The surface this nanobody covers is made of a loop near the target's N-terminus and the helical segments beside it. The loop mixes prolines with charged side chains, while the helices offer both hydrophobic and polar groups. The target is a winged helix-turn-helix protein from Alphaproteobacteria, and the sequence used here may be just one domain of it. Every verdict on binding below comes from scoring computed structures, with no experiment behind it.

Target sequence: MAVPVPLRPDYDSASLRFLARRSKDADQTRRLLALAVIYDGSSRSEAAKLGGVGLQVVRDWVLAFNTLGPDGLIGKHAA

Starting nanobody (VHH, 118 residues): QVQLVESGGGLVQAGGSLRLSCVVSGSISSSDAIGWYRQAPGKQRELVAAIASSGSTFYVDSVKGRFTISKDNAKKTVYLQMNSLKPEDTADYFCNLRNPRNVEYSVWGQGTQVTVSS

Modelled complex:
Amino acid sequence: MAVPVPLRPDYDSASLRFLARRSKDADQTRRLLALAVIYDGSSRSEAAKLGGVGLQVVRDWVLAFNTLGPDGLIGKHAA
Amino acid sequence: QVQLVESGGGLVQAGGSLRLSCVVSGSISSSDAIGWYRQAPGKQRELVAAIASSGSTFYVDSVKGRFTISKDNAKKTVYLQMNSLKPEDTADYFCNLRNPRNVEYSVWGQGTQVTVSS
């Protein structure tokens, strides 16, 4: 089984939940909350359930977040 | 209050090595994390490596196995050892201090240029 990509250590669950409450982009909010549970110690499967997506999409979110931070989670409909 | 000063950049041949230093002055929270970022001309600043206060490290895929981030808490210094340098590593390298519990708090250094010639 492939080793999951770790999340960057300069954020935590509380910070992602704070950003989610302030986000004006529904996609970003959902994605931040899904990643927040990974920081809490939940499985990638649980994060996928919360995000309403498959495991590969969660992995894509992790990669985008690791590179660009919260801005990497904005949907294509961002204002 | 907090200031970051990078050093150690320079010109190096491909395949060579450099060690960057980031000296932190001022008050550091026990939850602060430090990262190295880089920005090449015309590109967005991107994360390279980070080290949490716990000592936990993170690297982006393009530098794994070549770069090592470490810290010396007594000297309030974070290092980036860069080995097997490639021309695509050419960039301004910036040190950043960020508190995960205060997402709006972020401190940047002035940067140090790394140029890798072929």

Residues are numbered sequentially along each chain, without an antibody numbering scheme. Each round makes one mutation in the parent sequence, the best design so far. The first parent cannot be placed on the target with confidence.

Round 1 mutates the binder's Phe58 to Glu, in CDR2, and predicted affinity decreases. An aromatic ring gives way to a negative charge, but neither version has a reliable binding mode, so contacts cannot explain the result. Phe58 stays.

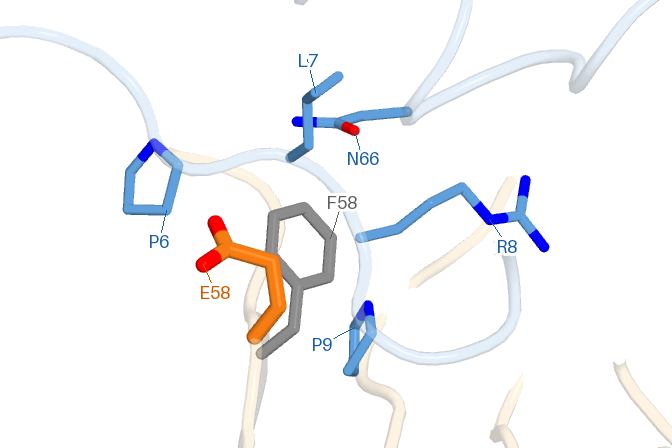
Phe58 to Glu, with the old side chain in gray, the new one in orange and target residues Pro6 through Pro9 and Asn66 in blue. Throughout, dashed lines are the polar contacts of just the one model drawn; some don't hold up in repeat predictions, and the text doesn't count them.

Round 2 changes Pro100 to His in CDR3, leaving predicted affinity about the same. Histidine is larger and more polar than proline and restricts the backbone less, yet the binder's placement remains uncertain. The mutation is not kept.

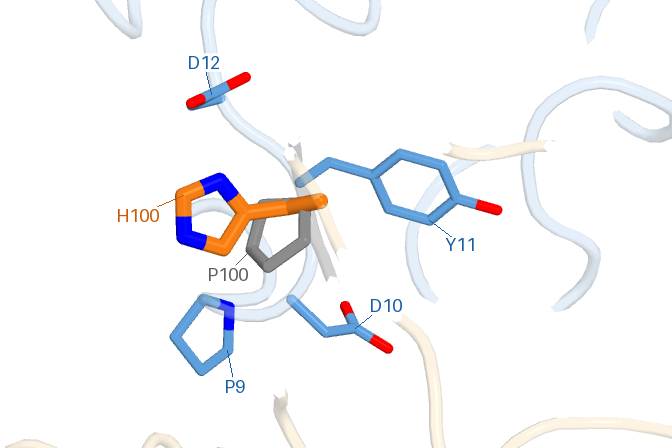
Pro100 to His, with target residues Pro9, Asp10, Tyr11 and Asp12.

In round 3, Glu104 to Asp in CDR3 is superior by the score. The complex now has a defined arrangement, in which Asp104 forms a salt bridge with Arg22 on a target helix. Both acids carry the same charge, so the benefit probably comes from geometry: aspartate is one methylene shorter and may hold its carboxylate in a better place, with less flexibility. Asp104 enters the parent sequence.

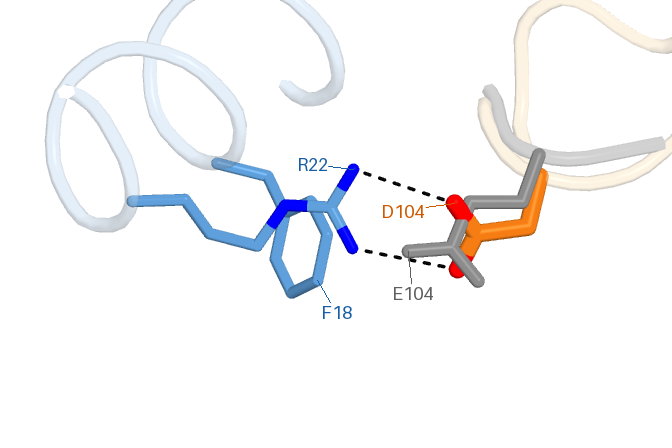
Glu104 to Asp, with target residues Phe18 and Arg22.

Round 4 takes Phe58 to Leu, and predicted affinity increases. The phenylalanine lies against the target's Pro6, Leu7, Arg8, Pro9 and Asn66. Leucine keeps all of these except Leu7, and the binder's framework residue Leu47 gains a contact with target Thr67. A smaller hydrophobic side chain may let the neighboring framework settle closer to the helix while still covering the loop. Leu58 is carried forward with Asp104.

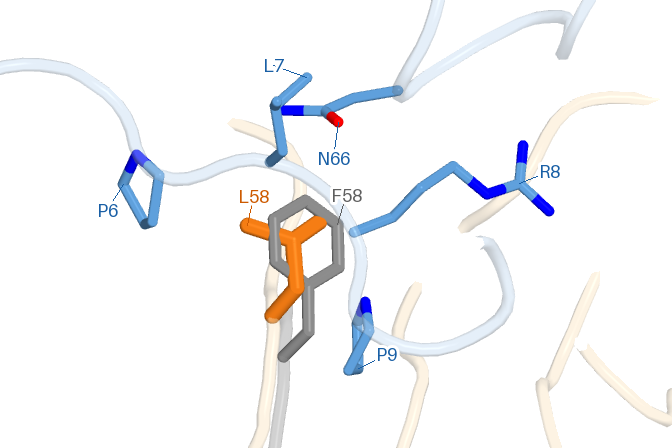
Phe58 to Leu, with target residues Pro6 through Pro9 and Asn66.

With Arg98 to Phe in CDR3, round 5 sees predicted affinity decrease sharply. In the parent sequence, Arg98 rests against the target's Asp10 and Tyr11, whereas the variant has no dependable placement. A rigid, uncharged ring is presumably a poor substitute for a long, positive side chain beside an aspartate. Arg98 is retained.

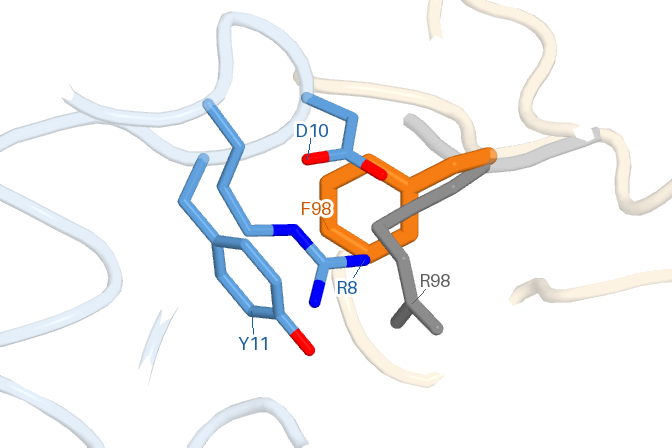
Arg98 to Phe, laid onto the parent's pose, with target residues Arg8, Asp10 and Tyr11.

Round 6, Pro100 to Leu, is inferior by the score. Proline touches target Asp10 and Tyr11 and has a backbone hydrogen bond to target Ser15. Leucine preserves the packing but not the hydrogen bond, and the binder's Ala50 picks up a contact with Asp10. These mixed changes do not single out a cause, though leucine may be too long to sit comfortably here. The parent is unchanged.

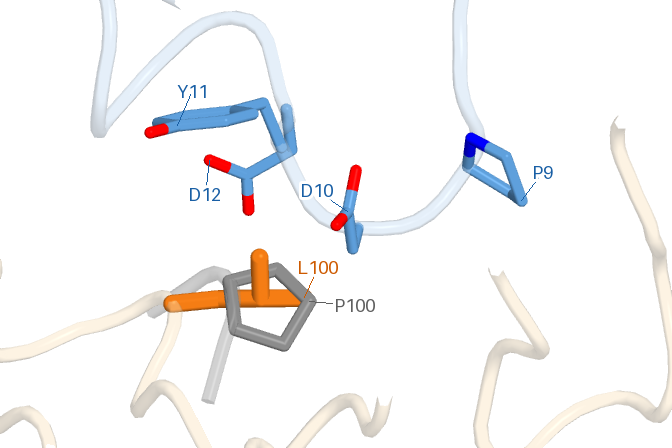
Pro100 to Leu, with target residues Pro9 through Asp12.

Round 7 turns Val103 to Pro in CDR3, and the variant is far inferior by the score. Valine covers Ser15, Phe18 and Leu19, a largely hydrophobic patch on the target helix that also bears Arg22. Proline reaches only Phe18. Its ring curls back onto the backbone, which likely both reduces coverage and constrains CDR3, so Val103 stays.

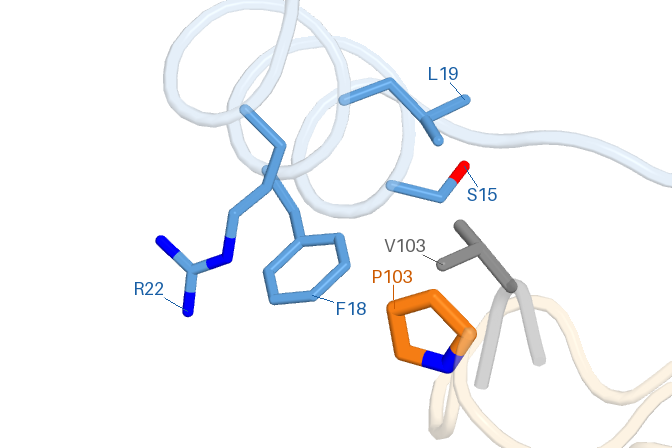
Val103 to Pro, with target residues Ser15, Phe18, Leu19 and Arg22.

In round 8, Arg98 to Lys decreases predicted affinity. Lysine still lies against target Asp10 and Tyr11, but its positive charge ends up near the target's Arg8. Repulsion there may account for the loss, as may the absence of arginine's broad, flat guanidinium group. Keeping the charge is not enough, and the mutation is dropped.

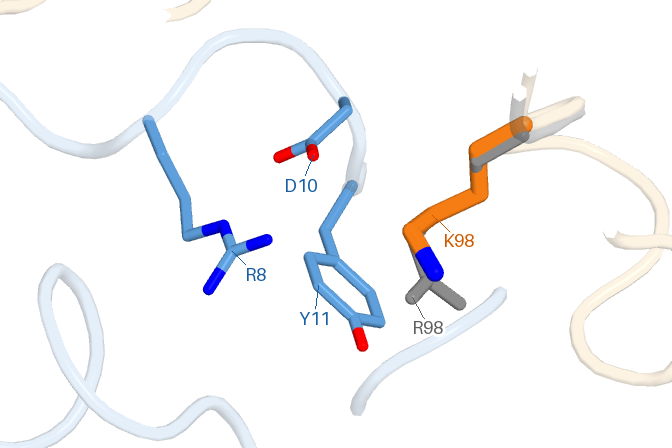
Arg98 to Lys, with target residues Arg8, Asp10 and Tyr11.

Round 9 mutates Val103 to Ser, bringing a large decrease in predicted affinity. With a small hydroxyl-bearing side chain where valine met target Ser15, Phe18 and Leu19, the binder can no longer be positioned reliably. Together with the proline result, this suggests that the patch needs a hydrophobic group that projects toward it. The parent keeps valine.

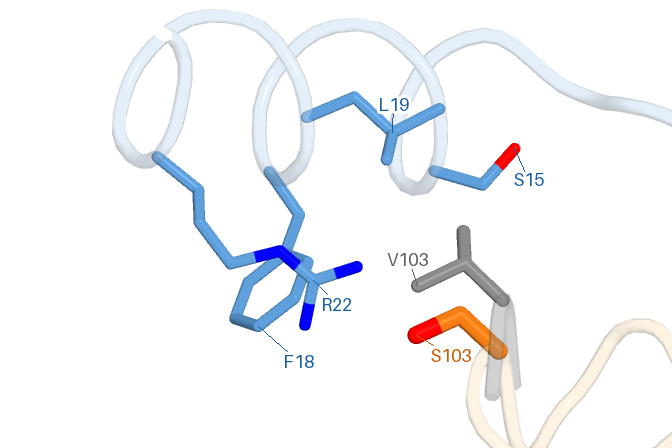
Val103 to Ser, laid onto the parent's pose, with target residues Ser15, Phe18, Leu19 and Arg22.

Leu58 to Ile, in round 10, is far inferior by the score. Isoleucine meets the same target residues as leucine (Pro6, Arg8, Pro9 and Asn66) and adds Leu7, so the contacts do not explain a loss this large. One possibility is shape, since isoleucine branches next to the backbone and leucine one carbon farther out. Leu58 remains.

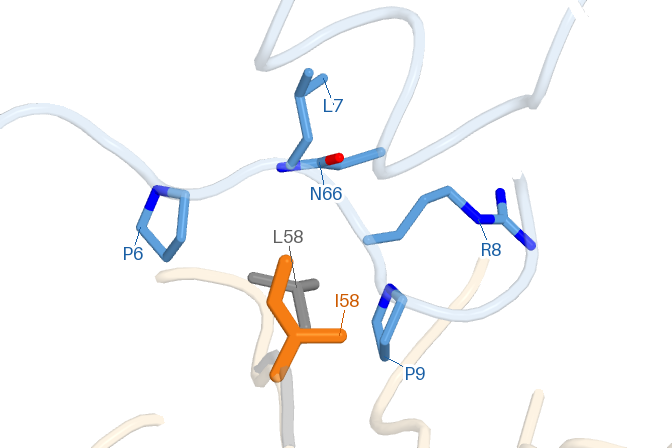
Leu58 to Ile, with target residues Pro6 through Pro9 and Asn66.

Round 11 changes Arg101 to Leu in CDR3, and predicted affinity decreases. Either side chain only grazes the target's Asp12, but in the variant the binder's Arg98 loses its packing against target Asp10. Arg101 may therefore help indirectly, by supporting the shape of CDR3 or supplying positive charge near an acidic stretch. It is retained.

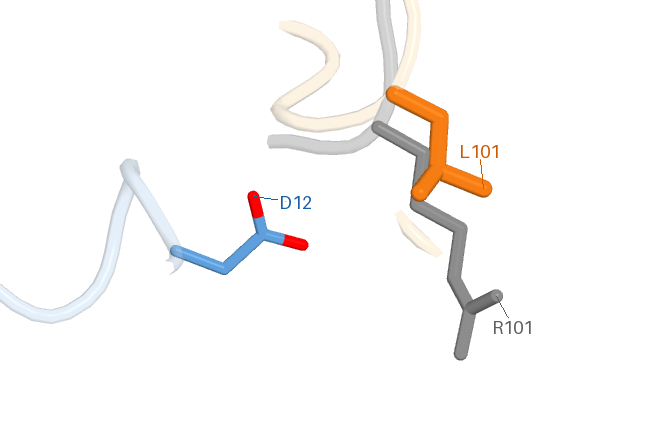
Arg101 to Leu, with target residue Asp12.

In round 12, Ala52 to Leu in CDR2 proves inferior by the score. Alanine sits against Pro9 in the target loop. The variant docks differently, with Leu52 against target Ala64 instead. A likely reading is that the original arrangement has little room at this position, so added bulk pushes the binder into a less favorable one. Ala52 stays.

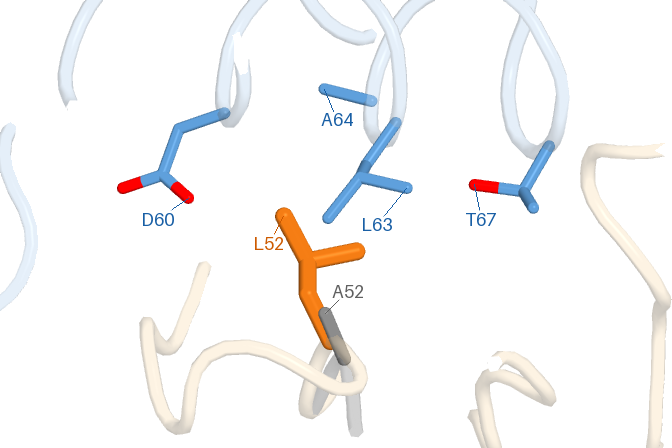
Ala52 to Leu, with the old binder laid onto the new pose beside target residues Asp60, Leu63, Ala64 and Thr67.

Round 13 takes Arg98 to Gln, and predicted affinity decreases steeply. Glutamine is polar but shorter and neutral, and the packing against target Asp10 and Tyr11 gives way to an uncertain binding mode. Both neutral replacements cost more than lysine, which suggests that positive charge matters here and that arginine presents it best. The parent is unchanged.

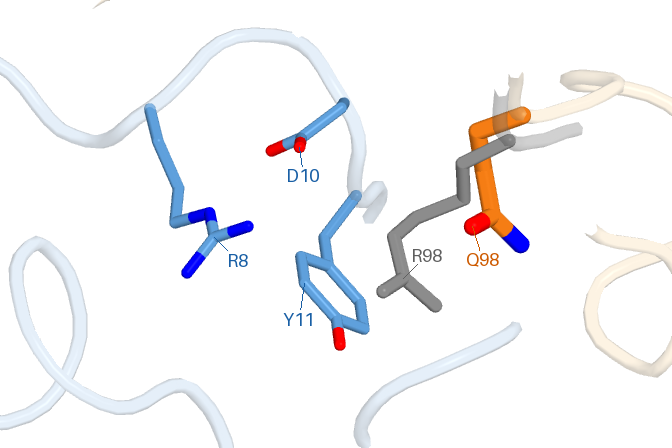
Arg98 to Gln, laid onto the parent's pose, with target residues Arg8, Asp10 and Tyr11.

Round 14 mutates Pro100 to Val, and predicted affinity increases. Valine keeps the contacts with target Asp10 and Tyr11 and extends them to Asp12. The backbone hydrogen bond to target Ser15 disappears, as it does with leucine, so losing that bond cannot alone explain round 6. A compact, branched side chain seems to follow this stretch of loop better than the larger leucine or histidine. Val100 joins Leu58 and Asp104 in the parent sequence.

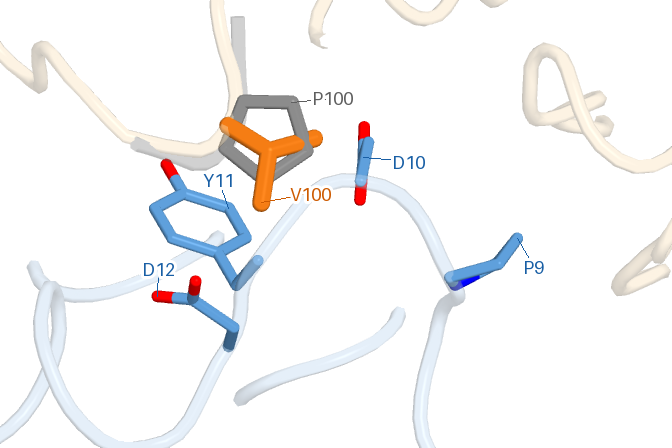
Pro100 to Val, with target residues Pro9 through Asp12.

In round 15, Ser56 to Arg in CDR2 is about level with the parent by the score. Serine just brushes the target's Pro9, while arginine makes fuller contact with it. The cost of ordering a long, charged side chain may cancel that gain. Ser56 is kept.

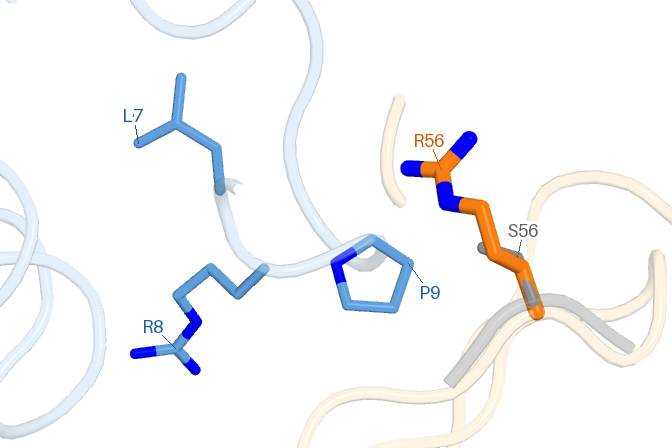
Ser56 to Arg, with target residues Leu7, Arg8 and Pro9.

Round 16 changes Thr57 to Leu, also in CDR2, and predicted affinity holds roughly steady. Both residues make only glancing contact with target Pro9, so the extra hydrophobic surface apparently finds nothing to cover. The mutation is not carried forward.

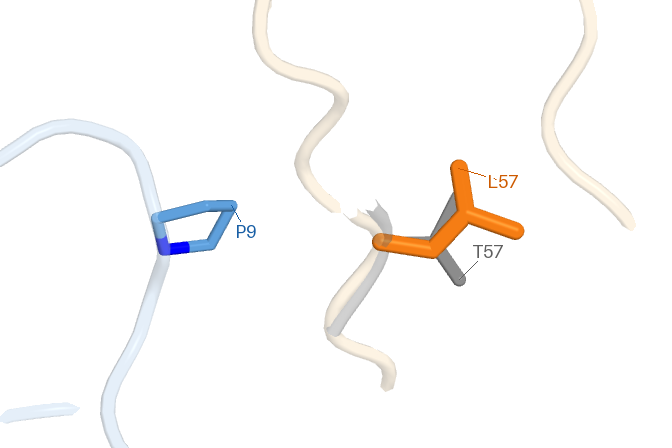
Thr57 to Leu, with target residue Pro9.

Ser56 to Asp, in round 17, is far inferior by the score. Although serine has only marginal contact with target Pro9, the variant loses any reliable placement. Since arginine is tolerated here, negative charge is a likelier culprit than size, perhaps because the target loop already carries Asp10 and Asp12. Serine stays.

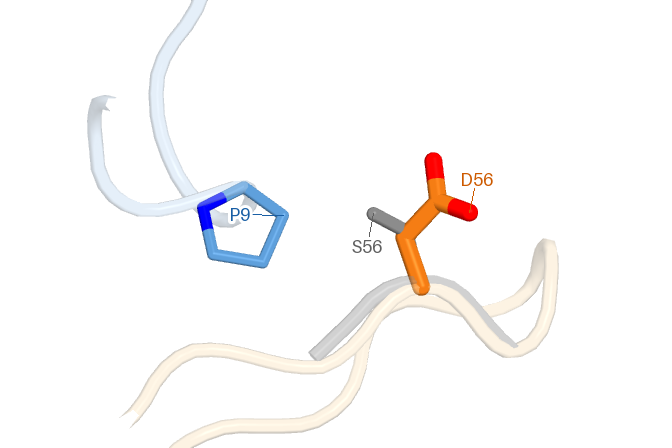
Ser56 to Asp, laid onto the parent's pose, with target residue Pro9.

Round 18 turns Ser54 to Asp in CDR2, and predicted affinity decreases greatly. Ser54 has no consistent partner on the target and the variant cannot be docked with confidence, so no lost contact accounts for this. Longer-range repulsion or an altered CDR2 conformation are possible causes. The mutation is discarded.

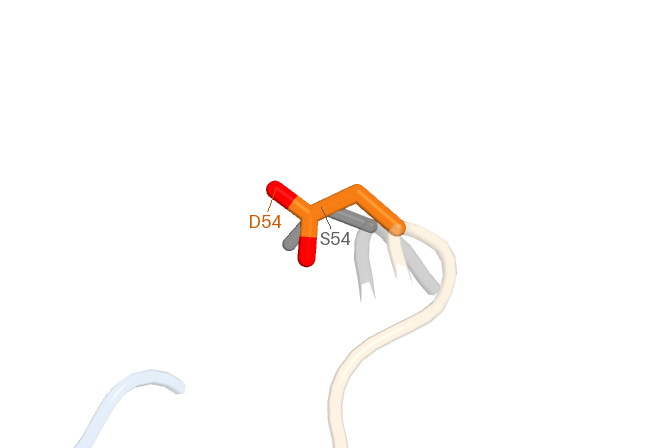
Ser54 to Asp, laid onto the parent's pose, with no target residue close enough to draw.

Round 19, Ile34 to Met in CDR1, leaves predicted affinity essentially unchanged. Neither side chain makes lasting contact with the target. This position usually points into the nanobody's core, where one hydrophobic residue can plausibly stand in for another. Ile34 remains.

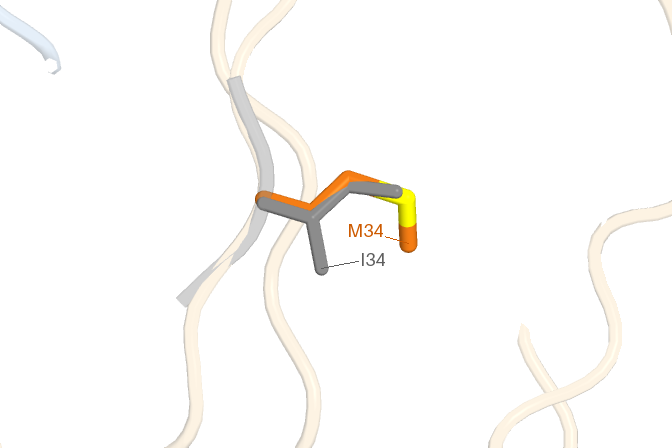
Ile34 to Met, with no target residue close enough to draw.

The best design overall is the parent sequence from round 14, which combines Glu104 to Asp, Phe58 to Leu and Pro100 to Val. It is far superior to the starting nanobody by the score, and its interface is predicted with confidence.

Final sequence: QVQLVESGGGLVQAGGSLRLSCVVSGSISSSDAIGWYRQAPGKQRELVAAIASSGSTLYVDSVKGRFTISKDNAKKTVYLQMNSLKPEDTADYFCNLRNVRNVDYSVWGQGTQVTVSS

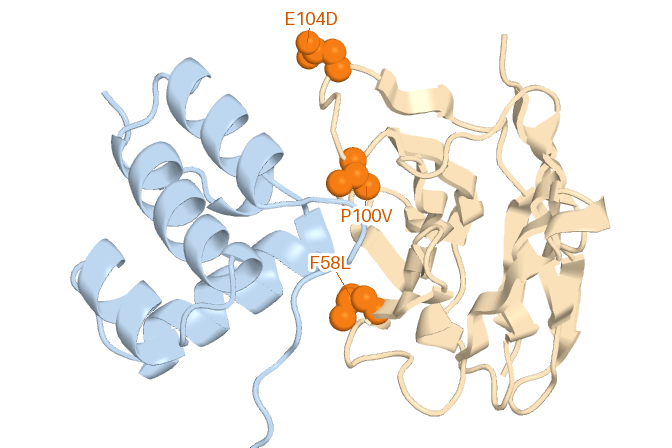
The whole final complex, with the target in pale blue, the binder in pale orange and the side chains that differ from the start as orange spheres.

The predictions favor a binder that covers the target's loop with modestly sized hydrophobic side chains. On the stretch from target Pro6 to Pro9, they prefer leucine at binder position 58, with the small Ala50 and Ala52 against Pro9. On the acidic stretch that follows, they favor a compact valine at 100 and an arginine at 98, which in the final model lies against target Asp10 and Tyr11 and hydrogen-bonds to the Asp10 backbone. The binder's Ala33 also meets Asp10, and Arg101 is worth keeping despite its slight contact.

On the helices, the favored residues are a hydrophobic valine at binder position 103, over target Ser15, Phe18 and Leu19, and a short acid at 104, paired with target Arg22. The framework contributes too, although no round tests it. Its Tyr37 hydrogen-bonds to target Arg8, while Gln44 and Glu46 touch target Leu68 and Thr67 respectively. Its Leu47 lies against target Arg8, Asn66 and Thr67, sharing a backbone hydrogen bond with the last.

The predictions disfavor acidic residues at binder positions 54, 56 and 58, extra bulk at 52, isoleucine at 58, leucine at 100 or 101, serine or proline at 103, and every tested replacement of Arg98. What they reward against this target is a closer fit at positions already in the interface, with each side chain's charged or hydrophobic character preserved.